Redesigning a minibinder against bifunctional (p)ppGpp synthetase/guanosine-3',5'-bis(diphosphate) 3'-pyrophosphohydrolase

Target sequence: MNRILAAAHFAASKHTQQRRKNDAATPYINHPIEVAEHLSRVGGVTDEDVLIAALLHDTVEDTDTTCEEIEQRFGPRTASIVMECNDDKSLPKSERKRLQVVTAAKKSDAAKLVKIADKTCNLRSLLADPPTDWNLDRQREYFLWAEQVVAGLLGINDQLDNAVRDVLDEGKQRLGTAP

Starting binder: SLAERYEALLKKYSPLLKEYYEEAKRRGKVPPDSDELMYAIPLAYYQNPEFFREYEEIFGGARR

The two are predicted to dock like this:
């Protein structure tokens, strides 16, 4: 419990000025908290390193946080999981997205748990309150890409698999079907 | 594997995906930094029945 609260406080501090691009401009920290809550409540996940990695999974990508800082504060397993959830920012955006699809099945079980919860929460947010500058085509682009990534993450936790399947089914109905 | 099936799909439809991308680019719909695959795949999925069916054979089971 103390380690999880420390991670939540650290993530909140790192994301202080960061807002989502939805209409309400909600504080970005709500996303990693939602991911960790989803893992715990829906997935029954009790592994603290997984829950802490969920709280921290965007800190290296989005803030000045380093992998070394996470390792020093939260341990090497947490840092490893966080780094498995990150893209190589030296690559073009489209290549990073393609690599998420083709490498998903090779991730550790711990990283798969964080990533499937992350995609589930992002898909849920897309359907409820999409970014203000995203038209239907951009929403469909994200939806299809997230579906492709999720396909490689299935098989670790039945409850998390069912939750992501539910939001994918909802998205197919609401974003339209092909001819 | 799923990765192999995905890459095979993209390879088979590479000319079609390129054509969708180039048409969208000519119409000014594509951001300057876009990769053709990222932008073309949804266009093909929603506009081409053959691509839709083959895509769904790979990924459609994830929703069931």
């Amino acid at each position: 419990m103390n380690r999880i609260l420390a991670a939540a406080h650290f993530a909140a501090s790192k994301h202080t000025q960061q807002r989502r691009k939805n209409d309400a401009a909600t504080p970005y920290i709500n996303h990693p908290i939602e991911v960790a809550e989803h893992l715990s409540r829906v997935g029954g996940v009790t592994d603290e390193d997984v829950l802490i990695a969920a709280l921290l999974h965007d800190t290296v990508e989005d803030t000045d946080t380093t992998c070394e800082e996470i390792e020093q504060r939260f341990g090497p397993r947490t840092a490893s999981i966080v780094m498995e959830c990150n893209d190589d920012k030296s690559l073009p955006k489209s290549e990073r997205k393609r690599l998420q699809v083709v490498t998903a099945a090779k991730k550790s079980d711990a990283a798969k748990l964080v990533k499937i919860a992350d995609k589930t929460c992002n898909l849920r947010s897309l359907l409820a309150d999409p970014p203000t500058d995203w038209n239907l085509d951009r929403q469909r682009e994200y939806f299809l890409w997230a579906e492709q990534v999720v396909a490689g993450l299935l098989g670790i936790n039945d409850q998390l698999d069912n939750a992501v399947r539910d939001v994918l089914d909802e998205g197919k109905q609401r974003l339209g079907t092909a001819p | 594997s799923l990765a192999e099936r995905y890459e095979a799909l993209l390879k088979k439809y590479s000319p079609l995906l390129k054509e969708y991308y180039e048409e969208a680019k000519r119409r000014g719909k594509v951001p300057p930094d876009s990769d053709e695959l990222m932008y073309a795949i949804p266009l093909a999925y929603y506009q081409n029945p053959e691509f839709f069916r083959e895509y769904e054979e790979i990924f459609g089971g994830a929703r069931r």

Every structure here was modelled, and every effect on binding is a prediction rather than a measurement.

1. Q47E+F59Q made the starting design far less likely to bind, by the model. Binder F59 had rested against target E147, Q148 and A151, whereas Q47 only grazed target P179. The variant could not be placed reliably, but losing the ring seemed the costlier replacement.

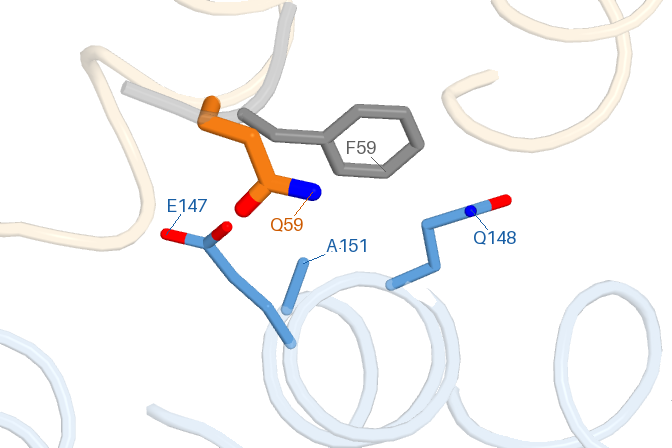
F59Q, with the old side chain in gray, the new one in orange, and target E147, Q148 and A151 in blue. Throughout, dashed lines are the polar contacts of just the one model drawn; the text goes by what most predictions agree on, which may be fewer bonds.

2. F52W+F59R also sharply lowered the modelled likelihood of binding. It enlarged the ring beside target A178 and put a flexible, charged side chain where F59 had covered target A151. No dependable complex emerged, and the starting design remained the parent.

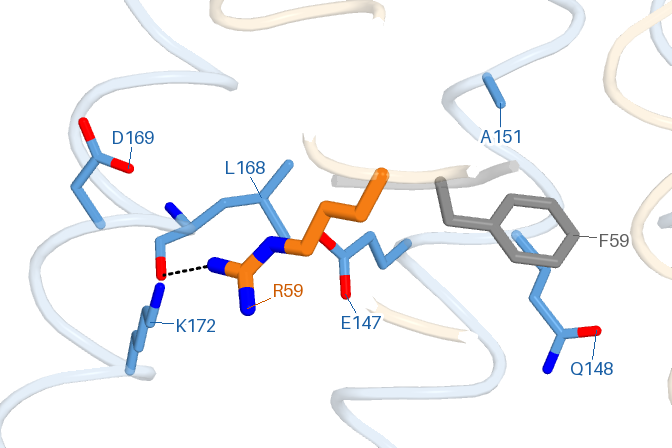
F59R near target E147, Q148 and A151.

3. With D35S+M38F, the model found binding more likely, and both replacements were kept. Binder M38 had touched target K97 and E141; F38 also reached R98 and W145, perhaps filling the site better. S35 gave up the aspartate's hydrogen bond to target S94, but lay against K93 and S94 and bonded through its backbone to target E141.

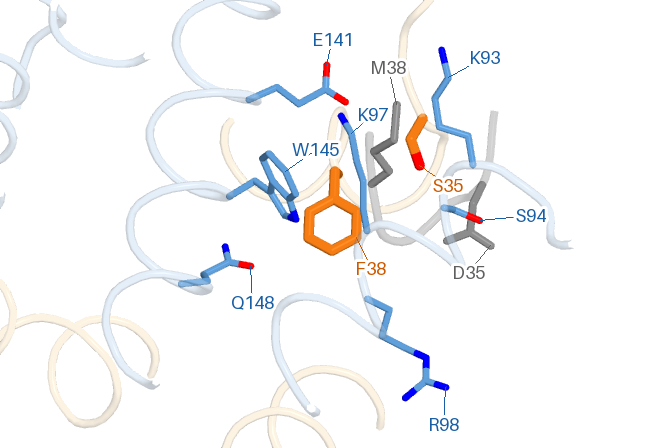
D35S+M38F among target K93, S94, K97, R98, E141 and W145.

4. Y6F+A62V was more likely to bind, by the model, and became the parent. Binder A62 had only skimmed the surface, while V62 settled against target E147 and A151, with a backbone hydrogen bond to R165. F6 stayed against target V101 and Q148 but lost the tyrosine's V102 contact and Q148 hydrogen bond. Extra nonpolar contact may have helped, though neither replacement was isolated.

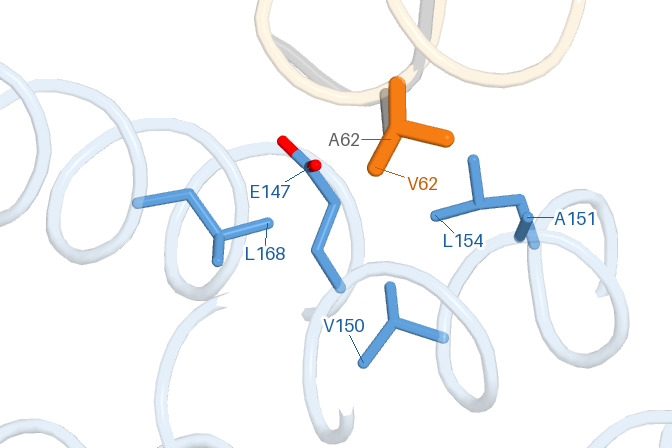
A62V beside target E147, V150, A151 and L154.

5. D33E+F38M left the design far less likely to bind in the model, with no reliable placement. Binder D33 had tied its loop to target K93 and W134 by hydrogen bonds and to R138 by a salt bridge. Since methionine had already served at binder position 38, suspicion fell on glutamate, which has the same charge but a longer reach.

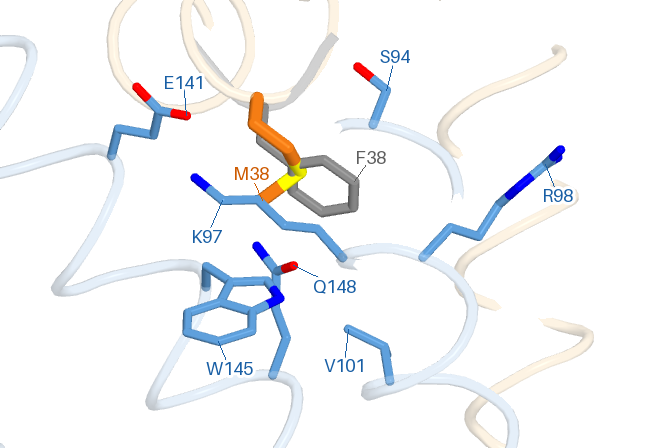
F38M overlaid on the parent's pose, near target K97, R98, E141 and W145.

6. Predicted binding became much less likely with F38E+Y39I. Binder E38 formed a salt bridge with target K97, but lost the ring's contacts with S94, R98 and W145 and sat near E141, which probably repelled it. I39 kept neither the tyrosine's hydrogen bond to target N135 nor its contacts with D137, R138 and E141.

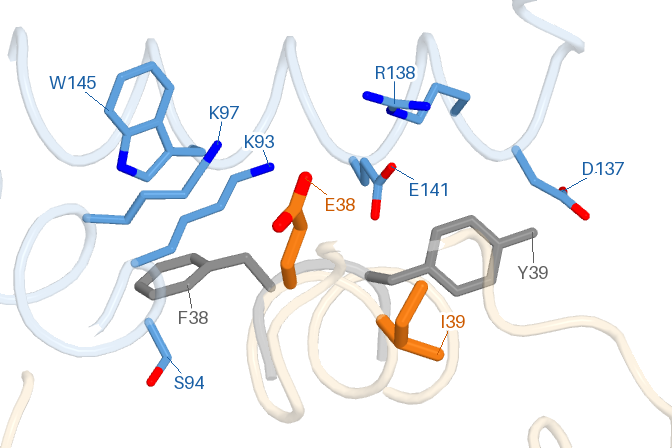
F38E+Y39I with target K97, D137, R138, E141 and W145.

7. The model rated Y45M+Y55H far less likely to bind and gave no trustworthy complex. Both binder tyrosines had leaned on target L144, and Y55 had hydrogen-bonded to that residue's backbone and to target E147 and Q148. The shorter histidine probably could not span this network, though methionine may have shared the blame.

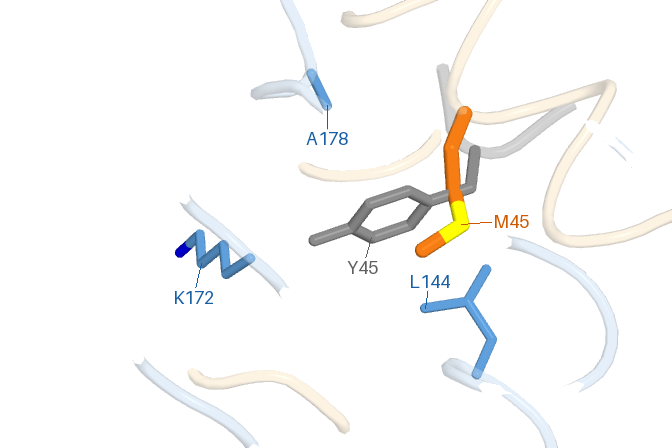
Y45M overlaid on the parent's pose, beside target L144, K172 and A178.

8. F38N+V62L was also much less likely to bind, by the model. Binder N38 retained only target E141 from the ring's broad footprint, suggesting that a small polar side chain suited the site poorly. L62 reached target L154 and kept A151, but lost the E147 contact and the backbone bond to R165.

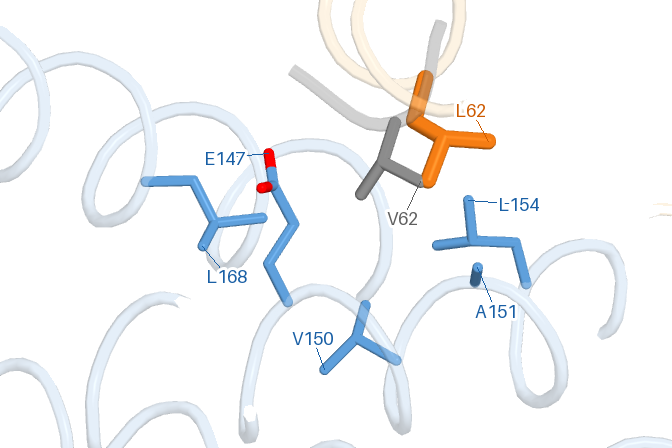
V62L near target E147, A151 and L154.

9. After F6Q+K29P, the predicted chance of binding fell steeply. Binder Q6 hydrogen-bonded to target Q148 but no longer covered V101, plausibly a poor trade. P29 lost the backbone bond that K29 had made to target N135, perhaps because proline constrained the loop.

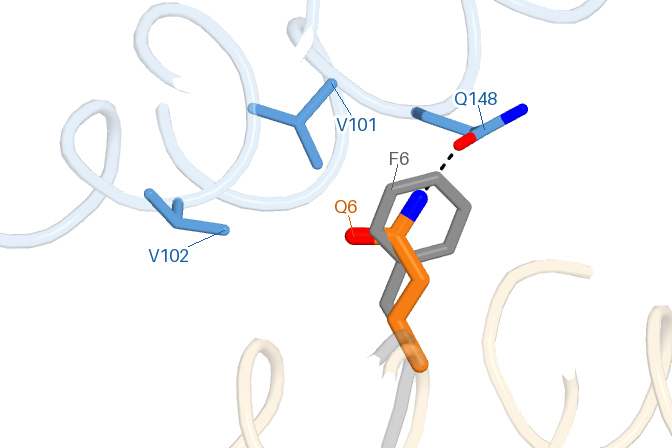
F6Q facing target V101, V102 and Q148.

10. P42A+G61S made binding more likely in the model and was carried forward. Binder A42 kept the proline's contacts with target R140 and E141 but not L144, and S61 lost the glycine's faint touch on target R165. These contacts did not explain the gain. Removing proline may have relaxed the second helix, where binder F38 now also reached target V101 and Q148.

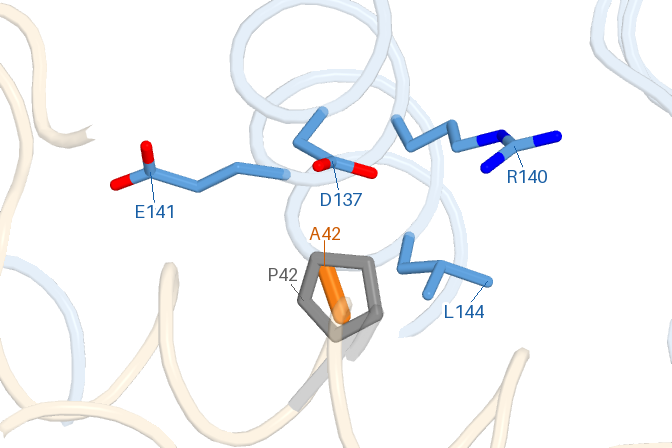
P42A beside target R140, E141 and L144.

11. F6D+L37M was far less likely to bind than the new parent, by the model, and could not be positioned with confidence. Binder L37 had bonded to target S94 through its backbone, which methionine could also supply. The likelier problem was a charge replacing the ring that had covered target V101 and Q148.

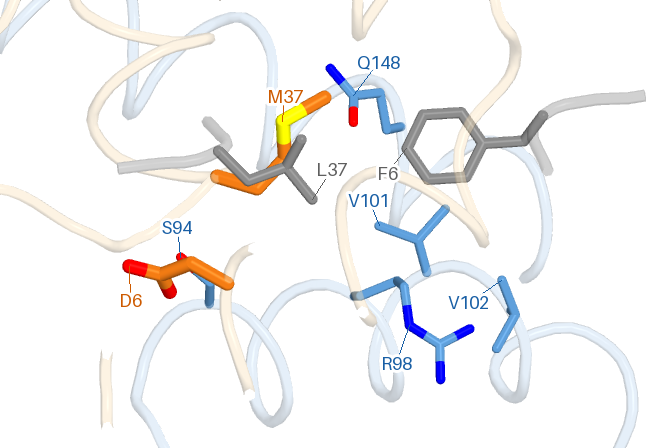
F6D+L37M overlaid on the parent's pose, with target S94, V101 and Q148.

12. K29E+F52Y left the modelled likelihood of binding about unchanged, so the parent stayed. Binder E29 preserved the bond to target N135 despite the charge reversal, as suited a backbone interaction. Y52 kept the old ring's contact with target A178 and added P179, without evident benefit.

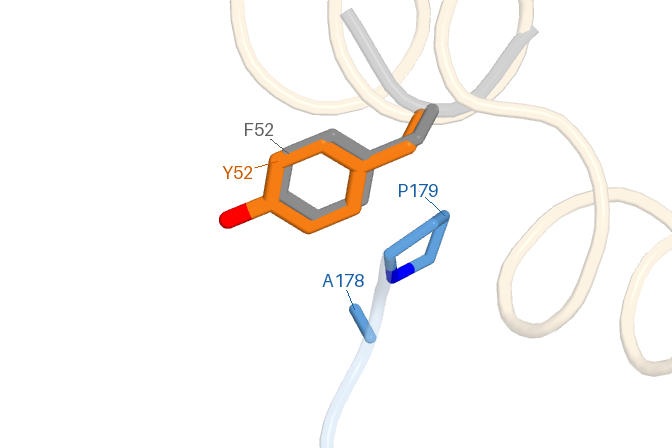
F52Y next to target A178 and P179.

13. F6Y+K29E was about as likely to bind as the parent, by the model, and was not kept. Binder Y6 regained target V102 and the hydrogen bond to Q148, while E29 again held target N135. Either ring therefore seemed acceptable at binder position 6.

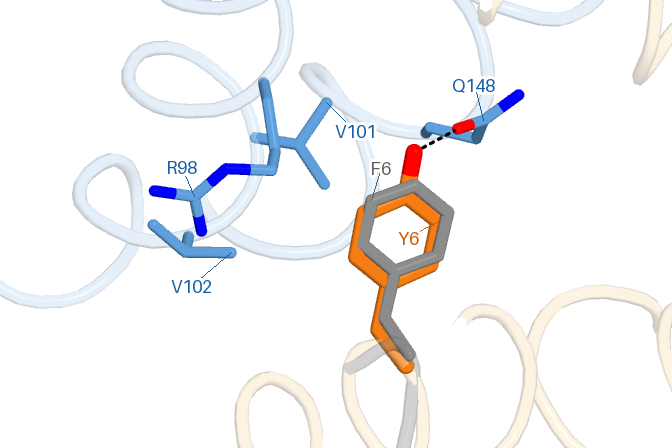
F6Y with target V101, V102 and Q148.

14. With F6Y+F38M, predicted binding was about equally likely, and the parent stood. Binder Y6 behaved as before; M38 lost target V101 and Q148 but kept K97, R98, E141 and W145. This tolerance, although on a different parent, pointed further toward D33E as the trouble in round 5.

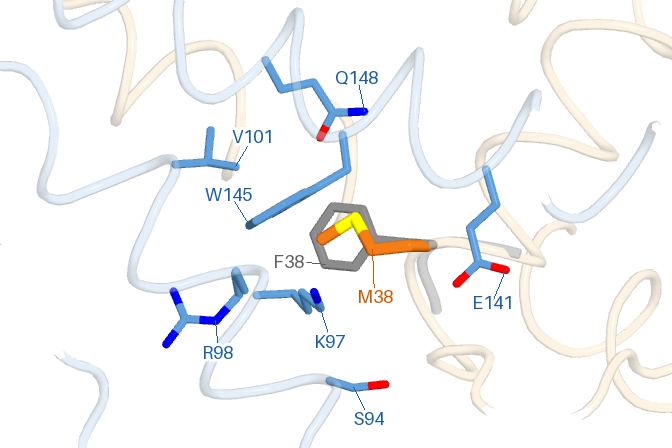
F38M among target K97, R98, V101, E141 and W145.

15. F59V+R63E made binding far less likely, by the model. The smaller binder V59 touched target E147 instead of Q148 and A151. Binder R63 had formed a salt bridge with target E147 and stretched along L168, D169 and K172; glutamate lost all of these and probably turned attraction to E147 into repulsion.

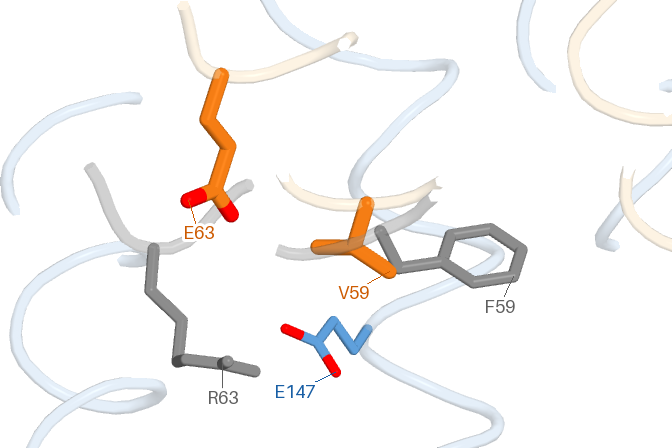
F59V+R63E beside target E147, with the parent overlaid on the new pose.

16. The model judged A44L+V62A about as likely to bind as the parent, and it was not adopted. Neither side chain at binder position 44 engaged the target steadily. A62 lost target E147 but retained A151 and the backbone bond to R165, so valine appeared dispensable here.

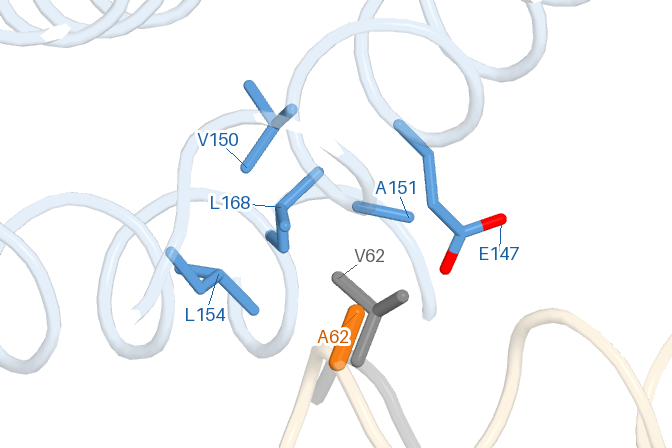
V62A near target E147, A151 and L154.

17. D33N+R64G was far less likely to bind, by the model, and yielded no reliable complex. Binder R64 had only brushed target R165, whereas D33 had held K93, W134 and R138. Asparagine has a similar size but cannot form the salt bridge, a plausible cause, though glycine may have contributed.

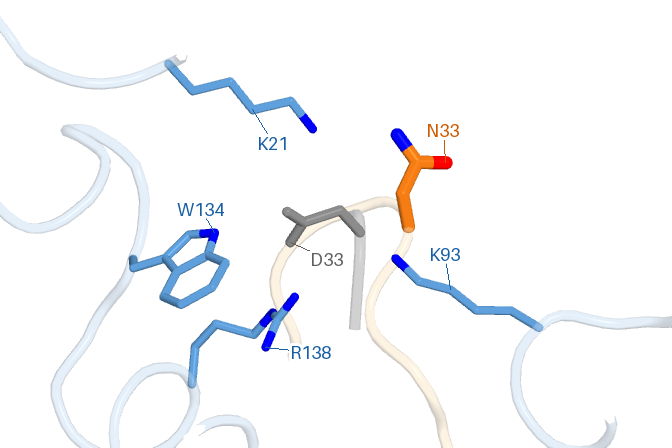
D33N overlaid on the parent's pose, with target K93, W134 and R138.

The best design came from round 10 and carried Y6F+D35S+M38F+P42A+G61S+A62V. By the model, it was far more likely to bind than the starting design, and its interface was confidently predicted.

Final binder: SLAERFEALLKKYSPLLKEYYEEAKRRGKVPPDSSELFYAIALAYYQNPEFFREYEEIFGSVRR

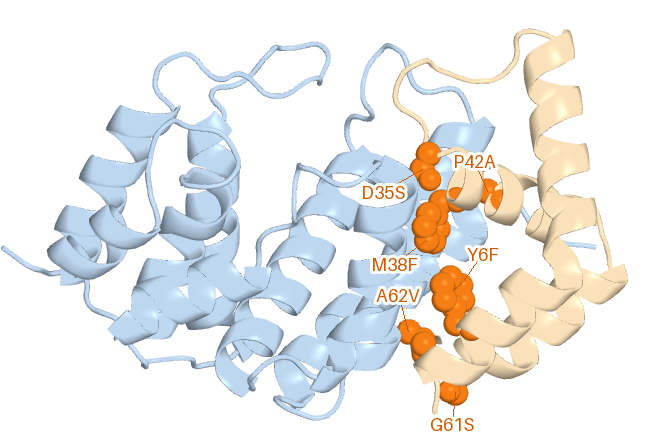
The final complex, with the target in pale blue, the binder in pale orange and the replaced side chains as orange spheres.

The predictions favored large, mostly nonpolar side chains at three binder positions: phenylalanine or tyrosine at 6 against target V101, phenylalanine or methionine at 38 against target K97 and W145, and phenylalanine at 59 against target Q148 and A151. They also favored keeping binder D33 paired with target R138, binder R63 paired with target E147, and the binder's tyrosines at 39, 45 and 55. Small side chains suited binder positions 35 and 61 (serine), 42 (alanine) and 62 (valine or alanine).

Because replacements came in pairs, each preference is an inference. With that caution, the predictions argued against charged or amide side chains at binder positions 6, 38 and 59, shrinking 59, lengthening or neutralizing D33, and reversing the charge of R63.